The target is the ferredoxin subunit of a non-heme iron oxygenase: MARFIEVARVEDVAPGTATVVQVGAAELALVNVNGTFFAIDNECTHRGGFLGEGEINTDWSDWAIECPLHGSVFDVRTGEVLNPPAPTPVRTYPVEVDGGVVKVSTE

The starting design is an 81-residue minibinder: GKVEIDIVWHPEEKSVVAKAKGKDSLEFLKKIKKILSSKAKSVELFPGPKGRPILIFDFDKEEVEKQLEVVKKILEILKNQ

Modelled complex:
């Protein structure tokens, strides 16, 4: 069974927003898309901008997180790059929501 | 014209970013790169899918006034085209 770690309460991450969370030694972006939570690496693969400080850009899709530094866009469902300059995808991580608590597994 | 430009300037990151969209946006950013490339340490163009190219100017840390000059020049070029 994968080990899930509590990272946030649902109420602390408004729909359409992202935040930075820690899971053990890993720093991740936790993204709330219309009440569904996604977790990805926090560090943009271009030059390390923090995706958890980015904004969802609905000009691309409801799942598009835009890096605040240079505008790279990633799909939070898959980690794939939707717009450069980021050269490679970010990792995605399983998320469970139970009893108003958001949990993420990095294992 | 029809090219829309969003300029993202983070002085602490020592970069000026021009995000463009619209018809001919890639060619417009190529023009900007050609005109202004000598004004920054490096300038890189990312063509991007969906007609959303990005042009990034990078500077040394002490060049905040040069960064502002590039921002102003991009706006002038946009206004005149």
């Amino acid at each position: 069974m994968a080990r899930f770690i509590e990272v946030a309460r649902v109420e602390d991450v408004a729909p359409g927003t992202a935040t930075v969370v820690q899971v053990g030694a890993a720093e991740l972006a936790l993204v709330n898309v219309n009440g569904t939570f996604f977790a990805i690496d926090n560090e943009c693969t271009h030059r390390g901008g923090f995706l958890g400080e980015g904004e969802i850009n609905t000009d691309w899709s409801d799942w598009a997180i835009e890096c605040p530094l240079h505008g790279s866009v990633f799909d939070v469902r898959t980690g794939e790059v939707l717009n450069p300059p980021a050269p490679t995808p970010v990792r995605t991580y399983p998320v469970e929501v139970d009893g108003g608590v958001v949990k993420v597994s990095t294992e | 014209g029809k090219v829309e430009i969003d300029i993202v300037w983070h002085p602490e990151e020592k970069s000026v970013v021009a995000k463009a969209k619209g018809k001919d946006s890639l060619e417009f950013l190529k023009k900007i790169k050609k005109i202004l490339s000598s004004k920054a340490k490096s300038v890189e163009l990312f063509p991007g899918p969906k007609g959303r190219p990005i042009l990034i100017f990078d500077f040394d840390k002490e060049e905040v006034e040069k960064q502002l000059e590039v921002v102003k020049k991009i706006l002038e070029i946009l206004k005149n085209q």

The target site is mostly loops. W60, P68, L69, P84 and P85 offer nonpolar surface, H70 and N83 offer hydrogen bonds, and R47, D59 and E66 carry charge. The binder faces them with four strands and their connecting loops.

All structures and binding outcomes here are computed, not measured. Each mutant is made from the best design so far, the parent, and replaces it only if it ranks higher. Substitutions are always in the binder.

## Position 46, glutamine

What happens with F to Q at position 46?

Prediction: The modelled interaction gets much weaker. In the parent, F46 on the third strand rests against target P84 and P85, while the mutant cannot be placed reliably. Aromatic rings pair well with prolines, and a polar amide is probably a poor replacement.

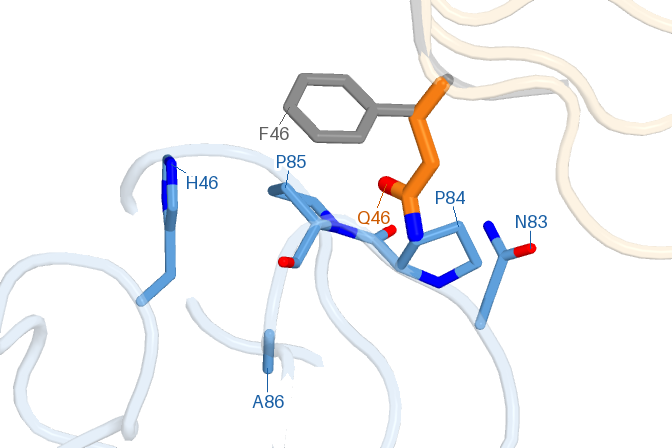
F to Q at position 46, overlaid on the parent's pose, with the old side chain gray, the new one orange and target residues, including P84 and P85, blue. The close-ups each come from a single predicted structure, whose polar contacts are dashed; the text follows the consensus of the predictions, so the two can differ.

## Positions 52 and 58

What about R to M at position 52 with D to I at position 58?

Prediction: The pair is computed to be unfavorable. Binder R52, in a loop, lies against target W60 and makes a backbone hydrogen bond to target N83; binder D58, on the fourth strand, forms a salt bridge with target R47. The mutant's pose is uncertain, and either substitution could be responsible.

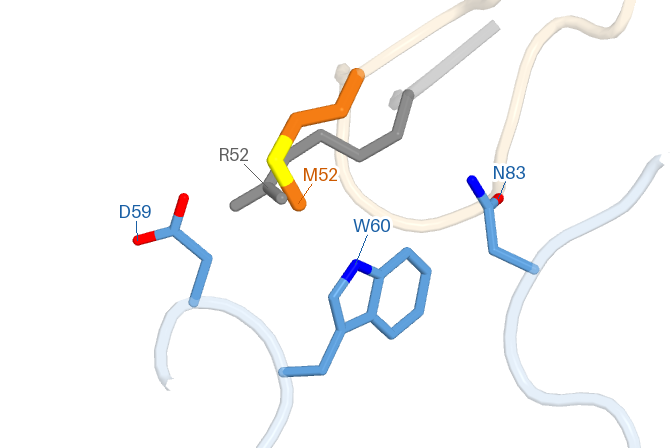
R to M at position 52, near target D59, W60 and N83.

## Positions 15 and 54

How do S to V at position 15 and I to F at position 54 fare?

Prediction: This mutant is predicted to bind far more weakly. Binder S15, on the second strand, hydrogen-bonds to target H70, and binder I54, on the fourth, meets target G71. No dependable pose emerges; the lost hydroxyl or crowding by the ring may explain why.

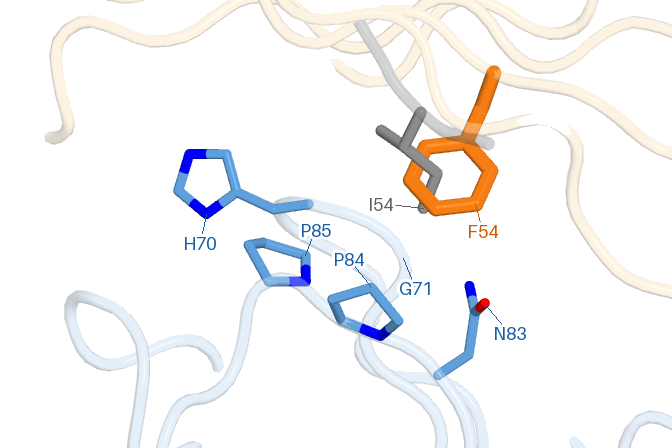
I to F at position 54, near target H70 and G71.

## Position 13

Does E to A at position 13 matter?

Prediction: It is predicted to destabilize the complex. Binder E13 reaches from a loop to target L69. The mutant's placement is unclear, but alanine may be too short to supply the contact made by glutamate.

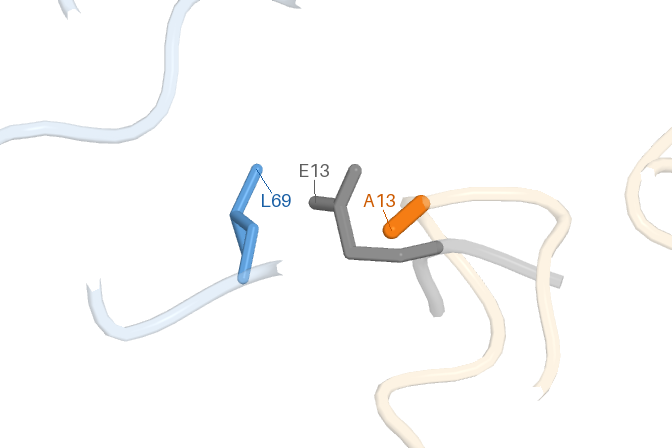
E to A at position 13, beside target L69.

## Position 46, serine

What follows from F to S at position 46?

Prediction: The mutant is far inferior by the score. It has no trustworthy pose, and small, polar serine presumably leaves target P84 and P85 uncovered.

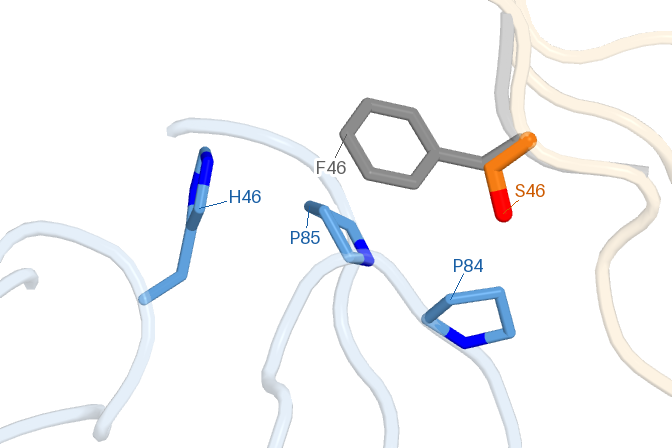
F to S at position 46, overlaid on the parent's pose, near target P84 and P85.

## Position 52, leucine

What does R to L at position 52 do?

Prediction: The modelled interaction is essentially unchanged. Leucine keeps the contact with target W60, though the backbone hydrogen bond to target N83 disappears. Packing may therefore count for more than charge here. The parent retains arginine.

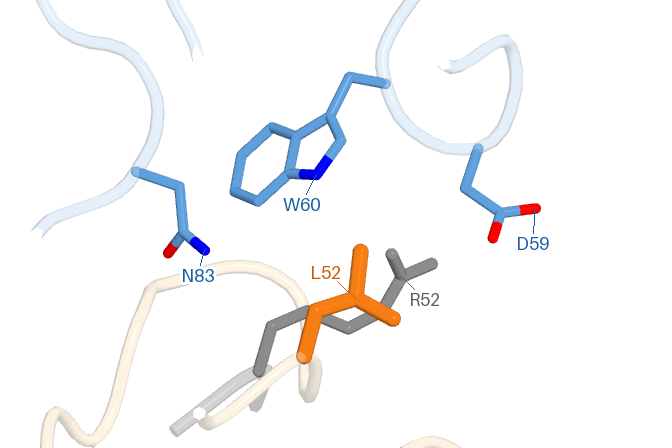
R to L at position 52, near target D59, W60 and N83.

## Position 49, asparagine

And P to N at position 49?

Prediction: The mutant is predicted to bind much more tightly. Proline in this loop simply touches target W60 and N83. Asparagine keeps the W60 contact, hydrogen-bonds to the backbone of target L82 and adds a backbone hydrogen bond to N83. Proline has no hydrogen to donate, which plausibly explains the gain. N49 is carried forward.

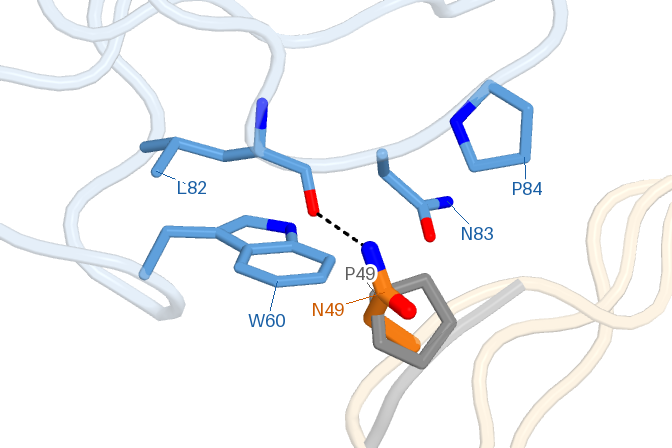
P to N at position 49, near target W60, L82 and N83.

## Positions 46 and 54

What comes of F to R at position 46 with I to M at position 54?

Prediction: Together they are computed to be highly unfavorable. The mutant's pose is unresolved. Binder I54 only grazes the target in this parent, so losing the ring over target P84 and P85 is the likelier cause, though it is not isolated.

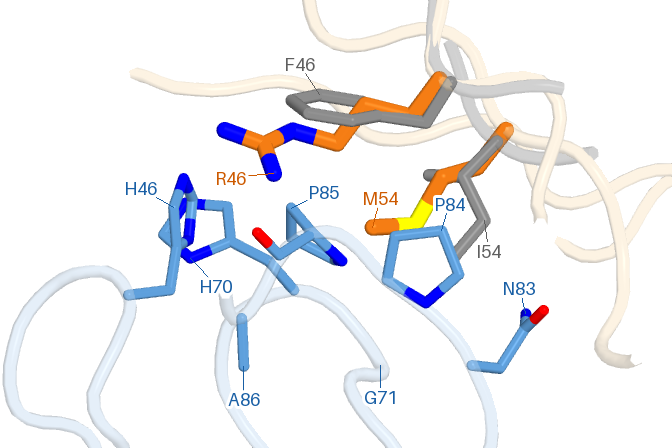
F to R at position 46 and I to M at position 54, overlaid on the parent's pose, near target G71, P84 and P85.

## Positions 48 and 56

How about G to I at position 48 with I to V at position 56?

Prediction: The modelled interaction weakens sharply. Binder G48 brushes target N83 and P84, while binder I56, on the fourth strand, sits against target H70 and P85. Without a reliable pose, we can only suspect a strained loop at 48 or a packing gap at 56.

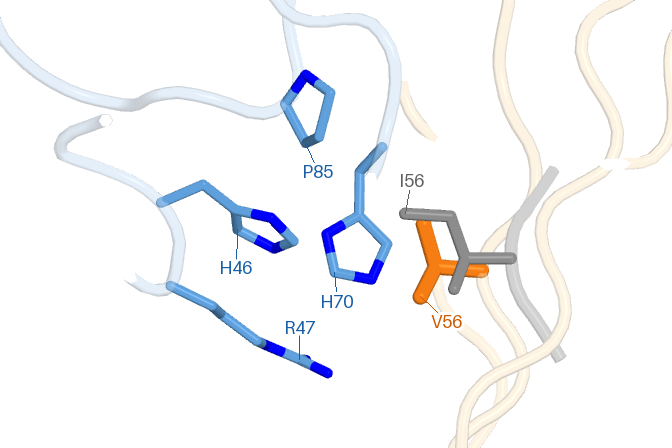
I to V at position 56, near target H70 and P85.

## Position 52, glycine

Where does R to G at position 52 land?

Prediction: It is predicted to destabilize the complex greatly. No convincing pose is found. Arginine and leucine both reach target W60, whereas glycine has no side chain to offer and may also loosen the loop.

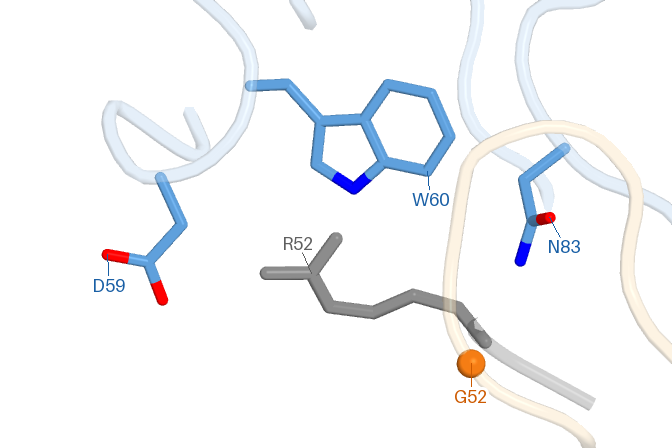
R to G at position 52, near target D59, W60 and N83.

## Position 49, glutamate

What should we expect from N to E at position 49?

Prediction: The mutant is inferior by the score. Glutamate preserves the contacts with target W60 and N83 but loses the hydrogen bond to the backbone of target L82, probably because a carboxylate cannot donate one. A new bond from binder H10 to the backbone of target L69 apparently does not compensate.

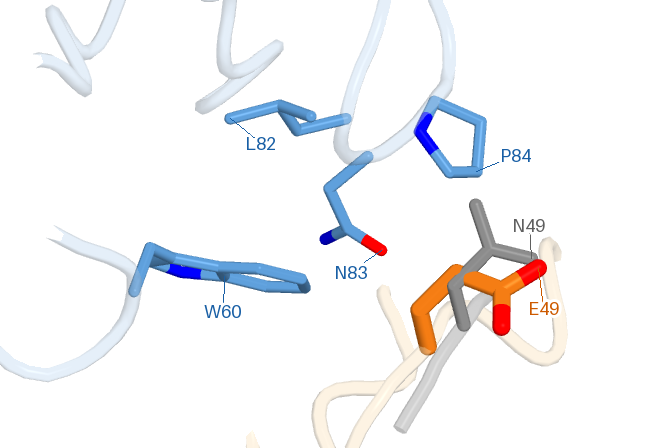
N to E at position 49, near target W60, L82 and N83.

## Position 50

How does K to F at position 50 compare?

Prediction: Weaker binding is predicted. Both side chains lean from the binder's loop onto target W60, so the contacts do not explain the difference.

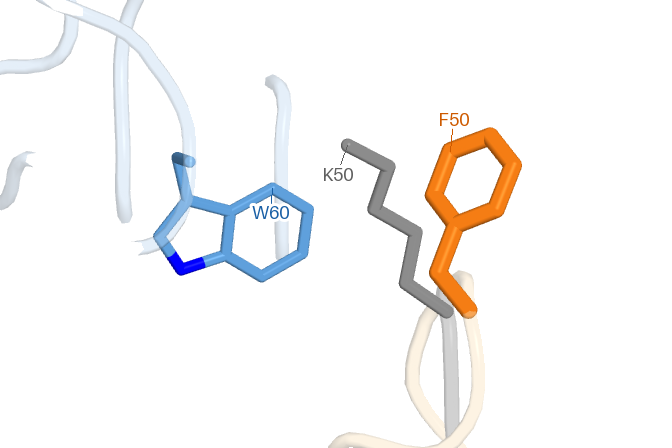
K to F at position 50, beside target W60.

## Positions 10 and 15

What results from H to N at position 10 with S to D at position 15?

Prediction: The pair is predicted to stabilize the complex. On the first strand, position 10 shifts its hydrogen bond from the backbone of target P68 to that of L69. Binder S15 hardly meets target H70 in this parent; aspartate packs against it, hydrogen-bonds to it and forms a salt bridge with target R47. That charge pairing looks helpful, but neither substitution is tested alone. Both join the parent.

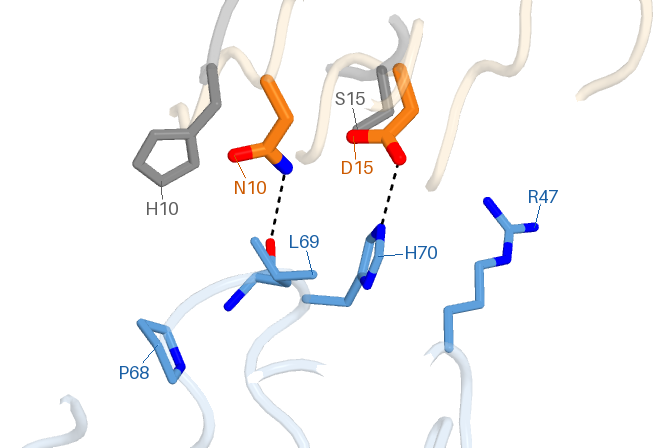
H to N at position 10 and S to D at position 15, near target R47, P68, L69 and H70.

## Positions 13 and 54

What about E to F at position 13 with I to Q at position 54?

Prediction: Modelled binding becomes far weaker. In the parent, these positions contact target L69 and G71 respectively; the mutant's arrangement is uncertain. A bulky ring in the loop or a partly buried amide could be at fault.

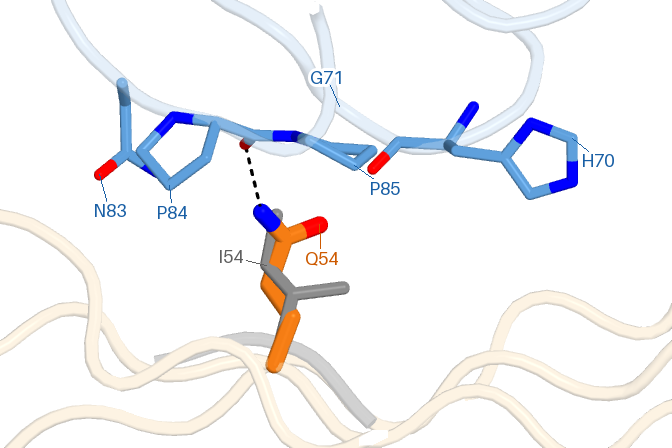
I to Q at position 54, near target H70 and G71.

## Position 56

What is the effect of I to H at position 56?

Prediction: It is computed to be strongly unfavorable. The mutant cannot be positioned with confidence. Flat, polar histidine probably fits poorly where isoleucine nestles against target H70 and P85.

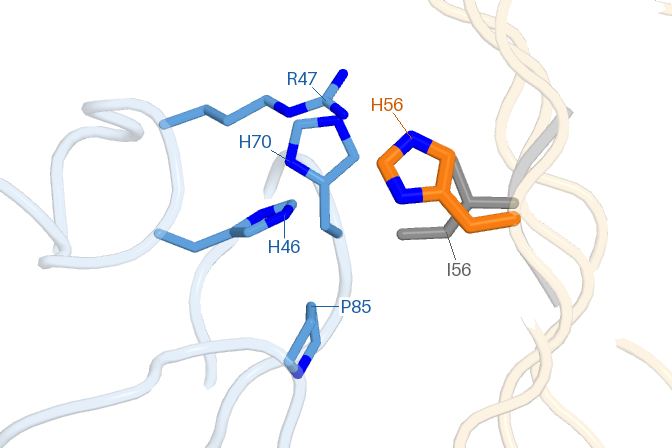
I to H at position 56, near target H70 and P85.

## Positions 21 and 46

How do K to R at position 21 and F to W at position 46 perform?

Prediction: The mutant is predicted to bind more weakly. Position 21, on the second strand, keeps its salt bridge with target D59, and tryptophan still covers target P84 and P85. Binder E44 even gains a salt bridge with target R47, so the contacts leave this result unexplained.

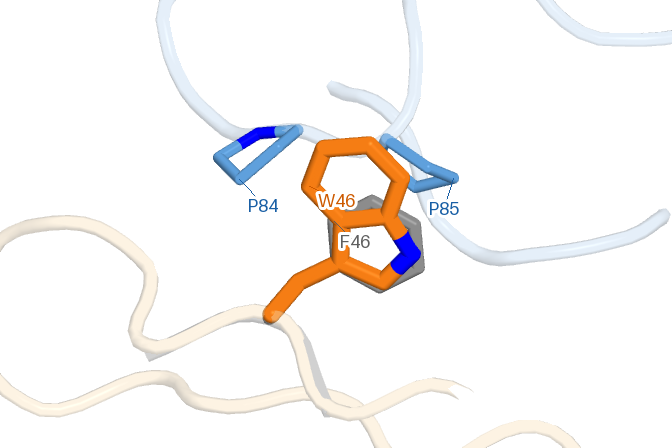
F to W at position 46, beside target P84 and P85.

## Positions 8 and 16

What happens with V to I at both positions 8 and 16?

Prediction: The modelled interaction gets stronger. Binder V8, on the first strand, skims target P68 and L69, and isoleucine extends that light touch to target H70 and G71. Position 16 has no persistent target contact before or after. Subtle packing changes may contribute, but the cause is unclear. Both substitutions are kept.

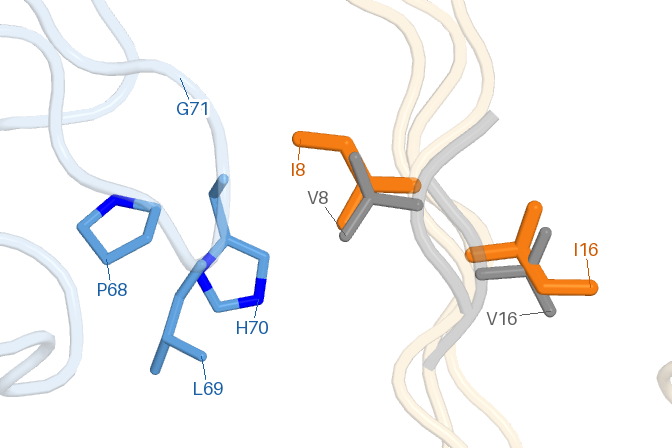
V to I at positions 8 and 16, with target P68, L69, H70 and G71.

## What the target wants

The best design overall is: GKVEIDIIWNPEEKDIVAKAKGKDSLEFLKKIKKILSSKAKSVELFPGNKGRPILIFDFDKEEVEKQLEVVKKILEILKNQ

It carries I8, N10, D15, I16 and N49, has a confidently modelled interface, and is far superior to the start by the score.

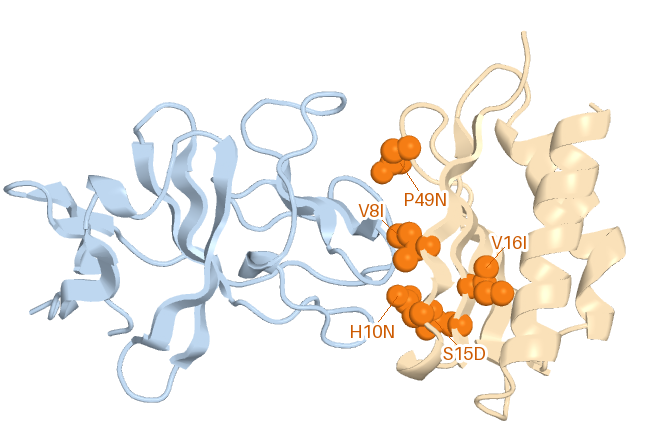
The final complex, with the target pale blue, the binder pale orange and side chains that differ from the start as orange spheres.

The predictions favor phenylalanine at binder position 46, over target P84 and P85, and isoleucine at 56, against target H70 and P85. Near target W60, they favor asparagine at 49, which bonds to the target's backbone, lysine over phenylalanine at 50, and a side chain large enough to pack at 52, such as arginine or leucine.

They also favor binder N10 with D15, facing target L69, H70 and R47, and the isoleucines at 8 and 16 as a pair. The best design retains V17 against target H70, plus salt bridges from binder K19, K21 and D58 to target E66, D59 and R47 respectively, though none of these is tested alone.

The predictions argue against polar residues at 46, histidine at 56, glycine at 52, glutamate at 49 and alanine at 13. Every mutant that replaces binder I54 also ranks far lower, but always alongside another substitution.